# Mutations in a minibinder against a Baetidae DUF866 domain-containing protein

Target, a DUF866 domain-containing protein from Baetidae (possibly a single domain): MRLGLQISCELEQIDSLKPKSDGSFSWCLKVKCGSCGTEDETWHQISEMDSDHYSDVQGDVNFHMKCKFCKRPGYIDVVKGSYKEYTEEDSGKFKTVVSFTCKGIEPVQFSFEDGWDVKVLDSNTTFENINLSEDWVEYDPKSQMPVGISEMKFQFVREHEK

Starting binder, 75 residues: NELVEGFSPRQRRVYEEVKEDIKEWLRERGVSEEEEEEFLEILPYMLILFRGRREKIERHSRKLFFKWRAFRRRR

Computed backbone of the complex, before any changes:
Amino acid sequence: MRLGLQISCELEQIDSLKPKSDGSFSWCLKVKCGSCGTEDETWHQISEMDSDHYSDVQGDVNFHMKCKFCKRPGYIDVVKGSYKEYTEEDSGKFKTVVSFTCKGIEPVQFSFEDGWDVKVLDSNTTFENINLSEDWVEYDPKSQMPVGISEMKFQFVREHEK
Amino acid sequence: NELVEGFSPRQRRVYEEVKEDIKEWLRERGVSEEEEEEFLEILPYMLILFRGRREKIERHSRKLFFKWRAFRRRR
């Protein structure tokens, strides 16, 4: 099963918002067992760079676990090459910024947290590794404008695999 | 400010009310009239960013003031 993580936010004076692109970005997720429906209470950090061999699949996965109640195994992988920027044109709309391959477990919650990179509109100013657990506002002295991100929302949408 | 010219009557009311509240906050802190006028140029952008939500506009504008003043004082 493939899931897209979509985000929506309001951008002020921002050209682009993106996760750090070196593969180290940590997707902070809560997951649910696909078999018994038990929601795991723990926040899990899932990164493209963190891979482990998983005996129940042919190759490595970014995250795997067994359900604490029914003991069934599951995994989540970040789909390589699926990262997308959230741009000025996207402001106020949902856009897929990453995709996951899931089996046996699925994400149900997302927390924005840190690791986001921002490029200011019509300016060479950037802000790196910002935290979006709350509204984010800064002053850009070069453009003499406030810059900001607010109204953060997420949703998971099912995608057609190939 | 060009953004204020495009405000709806409702947006204009929120803008004027928040502006008055922030002016009072700045005056309590001994901010000069010149510094007050310069800073308040950002307020229309804050109103748009927070969709006219007064509490958020006030809270974040107050925080932004200290960052803005730090850069101004380097000159």

The site comprised target strands bearing V137, Y139, P146 and G148, bordered by the acidic E10, E12, D135, E138 and E151. The binder covered it with helices 3 and 4 and their connecting loop. All structures and effects reported here are computed predictions, plausible but not tested by experiment. Every mutation was made in the binder.

## 1. F71→W

F71, on helix 4, lay against target Y139 and P141. Tryptophan left predicted binding essentially unchanged, and the starting design remained the running best. The larger ring met the same residues, apparently adding nothing useful.

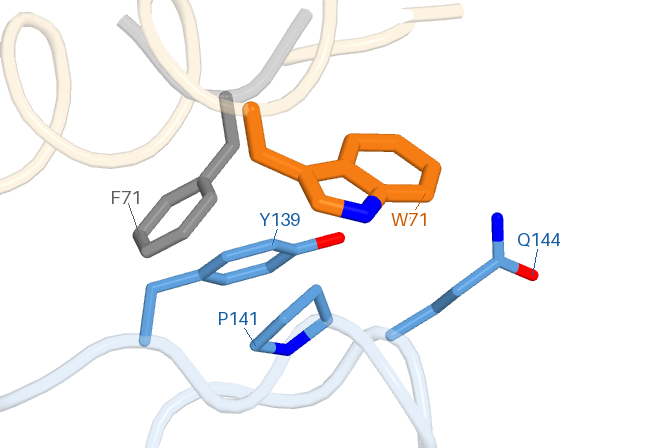
F71→W beside target Y139, P141 and Q144, with the old side chain gray, the new one orange and target residues blue. These views use one predicted model apiece and draw its polar contacts as dashes; the text counts only contacts that most of the models share.

## 2. L64→W

L64, on helix 4, contacted target V137, E138 and Y139. The mutant was a far poorer predicted binder and was dropped. It could not be placed reliably on the target, perhaps because tryptophan was too bulky for this space.

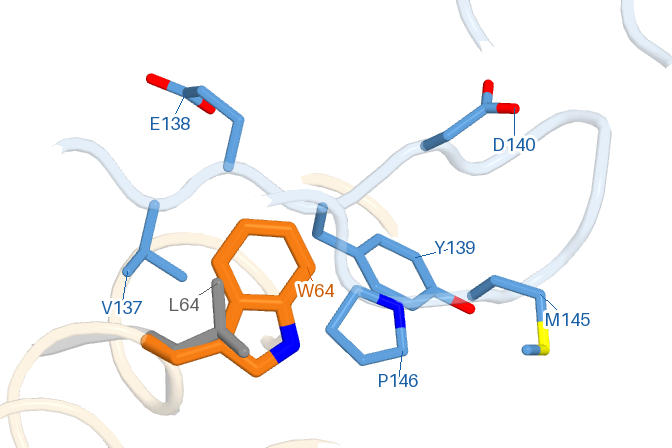
L64→W overlaid on the earlier pose, near target V137, E138, Y139 and P146.

## 3. L49→T/R53→K/K56→N

L49, on helix 3, touched target E10, E12 and G148 through S150, with a backbone hydrogen bond to S150. Loop residue R53 and helix 4 residue K56 formed salt bridges with target E151 and D135, respectively. The modelled interface deteriorated sharply, and the mutations were discarded. No dependable pose emerged. Lost nonpolar surface or charge could have been responsible, but the effects were not separable.

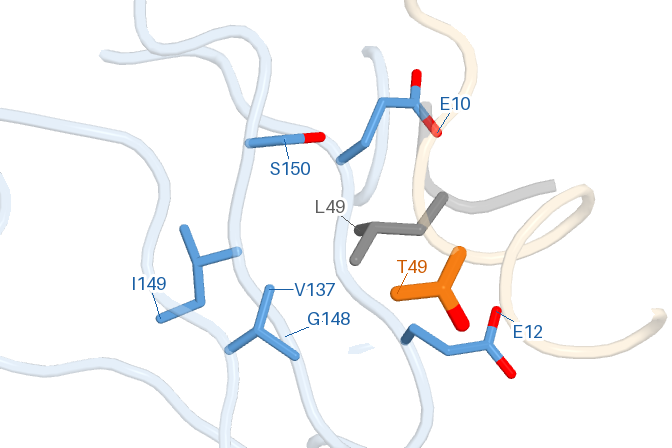
L49→T overlaid on the earlier pose, near target E10, E12, G148 and S150.

## 4. E5→R/I42→L/F71→Y

E5, on helix 1, had no persistent target contact. I42, on helix 3, touched target P146, while F71 touched target Y139 and P141. The combination was predicted to boost binding and became the running best.

L42 now reached target Y139 as well as P146, Y71 kept the same partners, and R5 remained unengaged. Binder M46 gained target P146, while binder Y45 and L49 shed some contacts. Better packing around the target's tyrosine and proline may have helped, although no mutation could be credited individually.

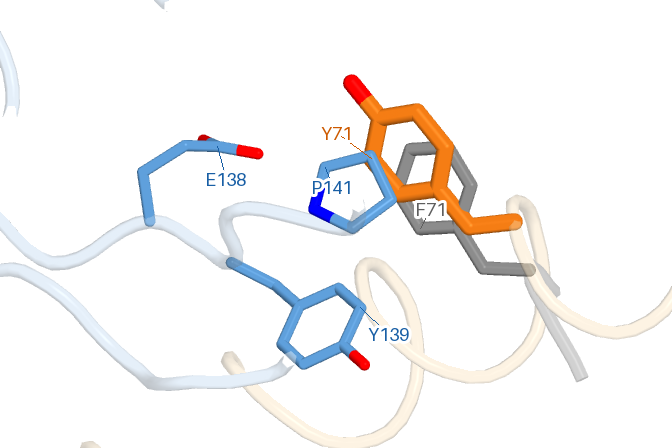
F71→Y with target E138, Y139 and P141.

## 5. Y45→H/H60→Q

Y45, on helix 3, rested on target M145 and P146, and H60, on helix 4, on target D135 and V137. Predicted binding was about the same, so the running best stood. H45 preserved both contacts, whereas Q60 retained only target V137. Both positions appeared to tolerate some variation.

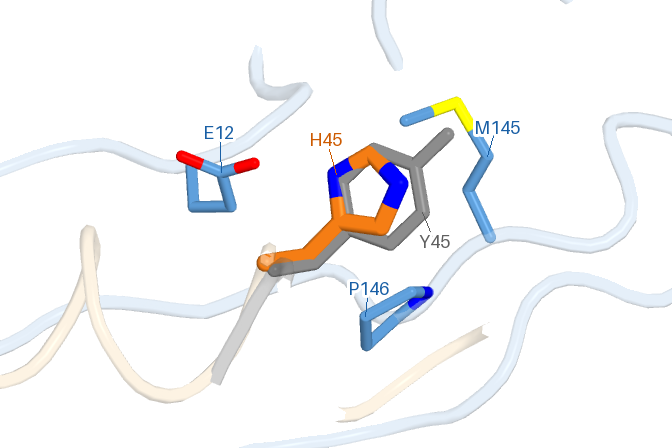
Y45→H with target E12, M145 and P146.

## 6. L42→E/M46→K/F50→Y

Along helix 3, L42 contacted target Y139 and P146, M46 target V137 and P146, and F50 target D135, V137 and S150. These mutations were predicted to diminish binding greatly and were not kept. The bound arrangement was uncertain. Burying charges against a nonpolar patch is generally costly, though the tyrosine may also have contributed.

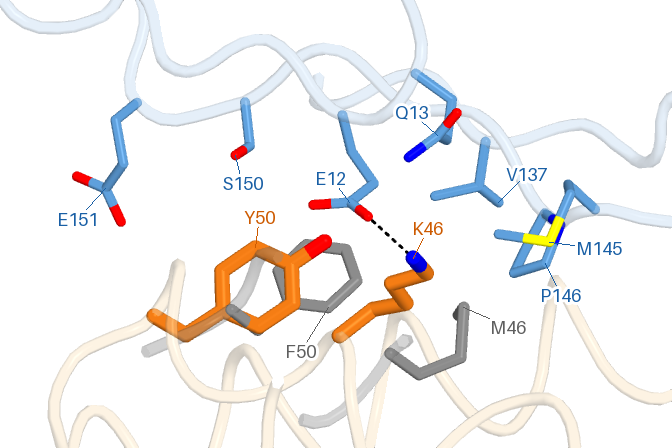
M46→K/F50→Y with target E12, V137, P146 and S150.

## 7. L42→V/L64→F/Y71→F

Binder L42 and L64 both touched target Y139 and P146, and binder Y71 touched target Y139 and P141. The result was a poorer predicted binder, which was set aside. V42 no longer reached target Y139, F64 added target V137, and F71 kept its partners. Binder H60 lost target V137. Shortening residue 42 or crowding at residue 64 might explain the decline.

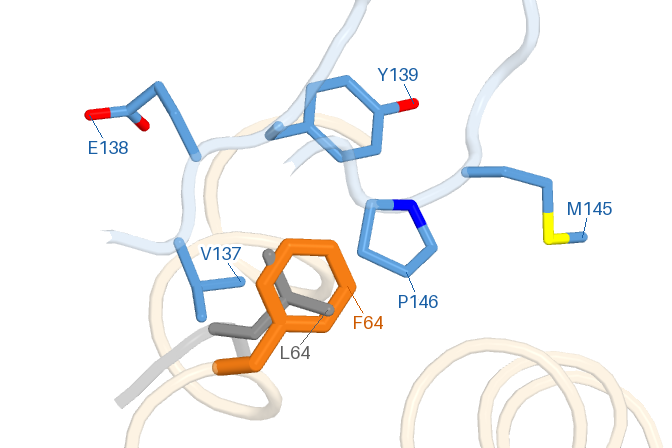
L64→F with target V137, Y139 and P146.

## 8. I48→L/K56→E/W68→V

I48, on helix 3, grazed target E12. On helix 4, K56 formed salt bridges with target D135 and E151, and W68 leaned on target Y139. The modelled interface deteriorated, leaving the running best in place. L48 and V68 kept their contacts, but E56 lost both bridges and placed a negative charge near target D135. Repulsion was a plausible cause, though it was not isolated.

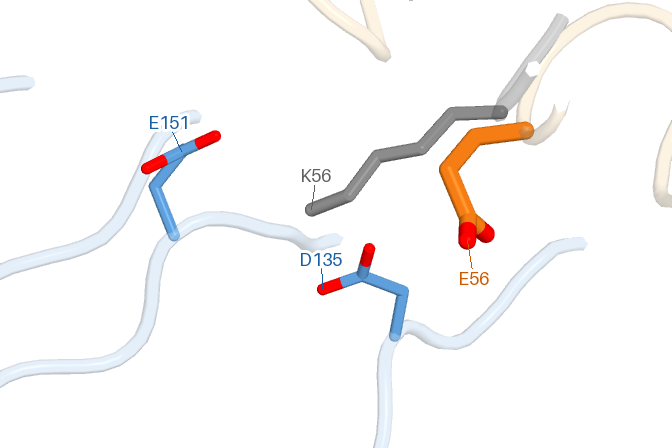
K56→E with target D135 and E151.

## 9. H60→N

H60 lay against target D135 and V137. Asparagine made no appreciable difference to predicted binding and was not adopted. N60 touched only target V137, while binder F50 and R51 lost packing against target V137 and E10, respectively. The histidine ring seemed dispensable.

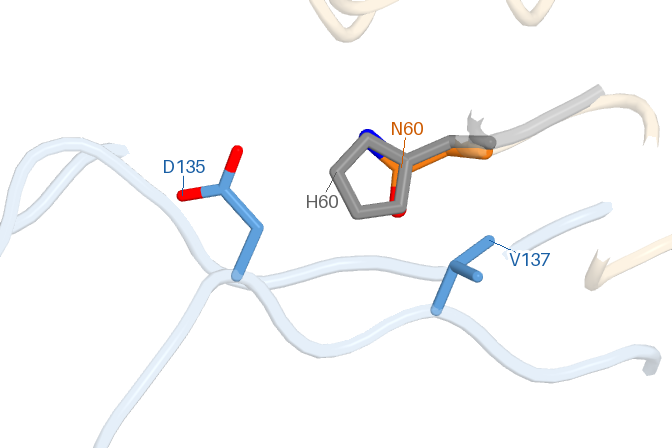
H60→N with target D135 and V137.

## 10. L42→S/F50→W

L42 covered target Y139 and P146, and F50 met target D135, V137 and S150. Predicted binding was greatly diminished, and the pair was discarded.

S42 made no lasting contact, and W50 shifted to target E12, G148 and S150. Binder L49 moved from target G148 to P146 and lost its backbone hydrogen bond. Removing one hydrophobic side chain while enlarging another probably rearranged the interface, and a new salt bridge from binder R59 to target D135 did not compensate.

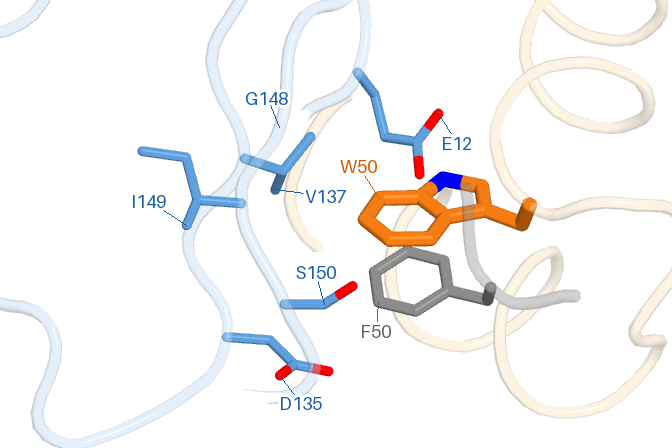
F50→W with target E12, D135, V137, G148 and S150.

## 11. I48→K/H60→S/W68→Y

I48 brushed target E12, H60 contacted target D135 and V137, and W68 contacted target Y139. The mutant was a comparable predicted binder and did not replace the running best. K48 formed a salt bridge with target E12, S60 only skimmed target V137, and Y68 stayed on target Y139. Gains and losses may have cancelled, or these positions may have mattered little.

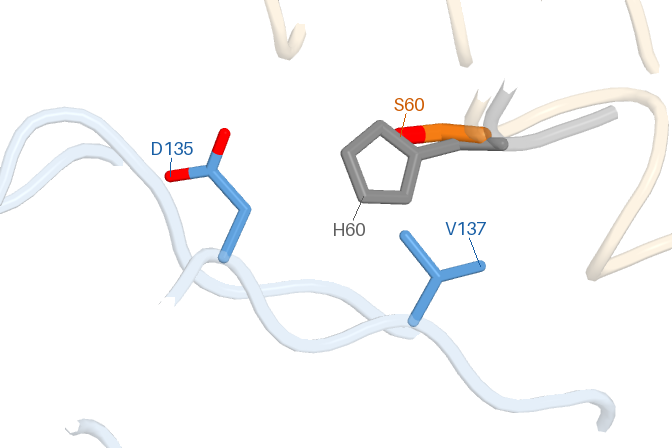
H60→S with target D135 and V137.

## 12. K56→H

K56 paired with the target carboxylates D135 and E151. Histidine was predicted to diminish binding, so lysine stayed. H56 made only marginal contact with target D135. Being shorter and mostly neutral, it probably could not replace a long, positive side chain between these acids.

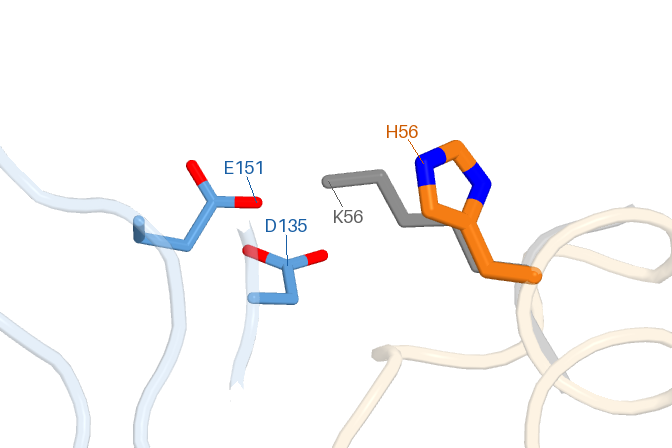
K56→H with target D135 and E151.

## 13. L49→M

L49 touched target E12 and G148 and made a backbone hydrogen bond to target S150. The modelled interface improved, making this mutant the running best. M49 contacted target E12, V137, P146, V147 and G148. Its longer, flexible side chain likely fitted the strand surface more closely, outweighing the loss of the hydrogen bond and of binder F50's contact with target S150.

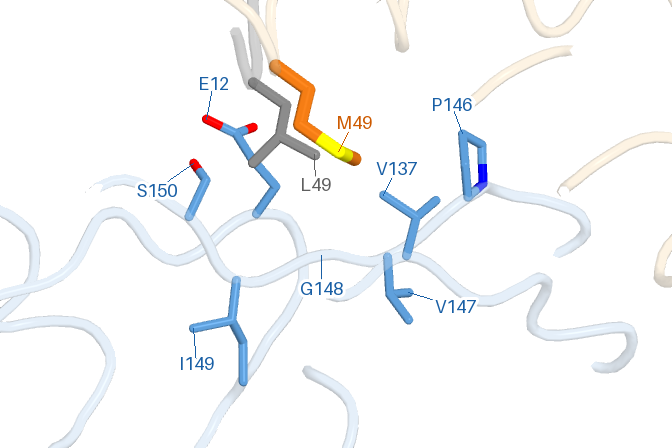
L49→M with target E12, V137, P146, V147 and G148.

## 14. F50→Y/R51→Q/R53→Y

F50 sat on target D135 and V137, while loop residues R51 and R53 formed salt bridges with target E10 and E151, respectively. This was a poorer predicted binder and was not carried forward. Y50 merely grazed the target, neither loop residue held a contact, and binder K56 lost its bridge to target D135. Weaker packing and reduced charge pairing could both have contributed.

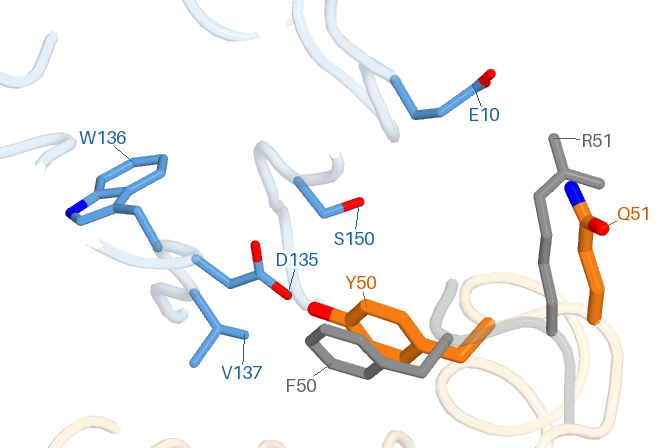
F50→Y/R51→Q with target E10, D135, W136, V137 and S150.

## 15. R59→K/A70→P

On helix 4, R59 lightly touched target E134, and A70 had no consistent partner. The mutant was a better predicted binder and became the running best. K59 still only brushed target E134, P70 remained unengaged, and binder L64 lost a contact with target E138. The contacts did not explain the gain, and proline ordinarily disfavors helices.

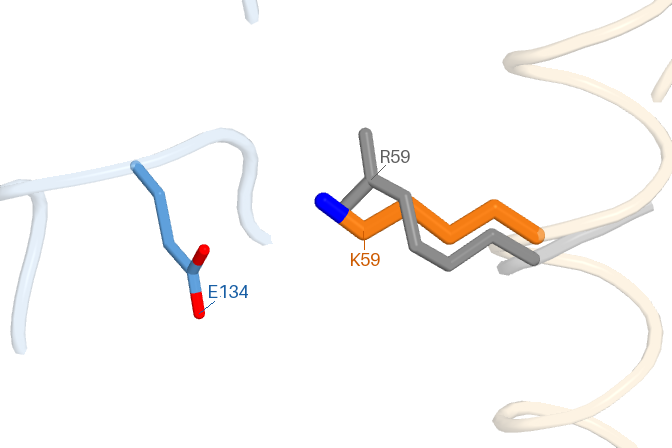
R59→K with target E134.

## 16. F50→H

F50 rested against target D135 and V137. With histidine the modelled interface deteriorated, and phenylalanine was retained. H50 scarcely reached target V137, and binder H60 lost a hydrogen bond to target D135. The smaller, more polar ring probably covered the valine less well.

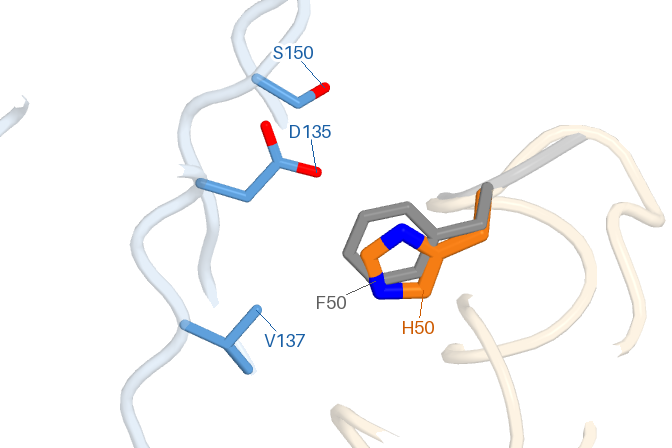
F50→H with target D135, V137 and S150.

## 17. R51→E/K59→H/L64→F

R51 formed a salt bridge with target E10, K59 grazed target E134, and L64 contacted target Y139 and P146. The combination was predicted to diminish binding and was dropped. E51 brought like charge near target E10, H59 remained marginal, and F64 added target V137 and E138. Binder H60 again lost its hydrogen bond. Repulsion, crowding or both may have been responsible.

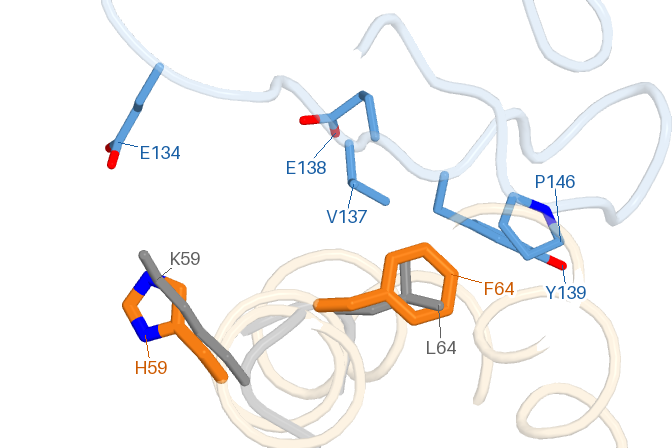
K59→H/L64→F with target E134, V137, E138, Y139 and P146.

## Final design and target preferences

Best design overall: NELVRGFSPRQRRVYEEVKEDIKEWLRERGVSEEEEEEFLELLPYMLIMFRGRREKIEKHSRKLFFKWRPYRRRR

This design carried E5→R/I42→L/L49→M/R59→K/A70→P/F71→Y. It was a far better predicted binder than the starting design, with a confidently modelled interface. Of these mutations, only L49→M was tested alone.

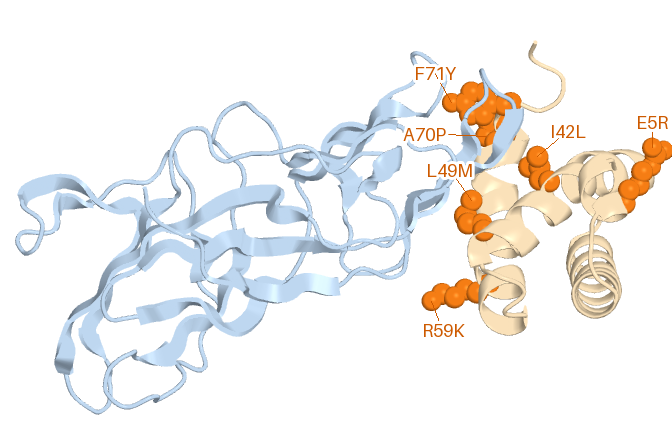
The final complex, with the target pale blue, the binder pale orange and side chains differing from the start as orange spheres.

The predictions favored a hydrophobic center of binder L42, M46, M49, F50 and L64 over target V137, Y139 and P146 through G148. Methionine was preferred to leucine at binder position 49, and phenylalanine to histidine at 50. Around this center they favored long, positive side chains, with binder R51, R53 and K56 facing target E10, E151 and D135. The evidence was clearest for K56. Binder K63 and K67 also paired with target acids but were never varied. Binder positions 45, 68 and 71 accepted other aromatic rings, and position 60 accepted several polar residues.

The predictions disfavored tryptophan at binder position 64 and histidine at 50 or 56. Combined mutants also argued, less directly, against short or polar residues at 42 and 49, charge at 46, tyrosine or tryptophan at 50, phenylalanine at 64, and removing or reversing the positive charges that faced the target's acidic rim.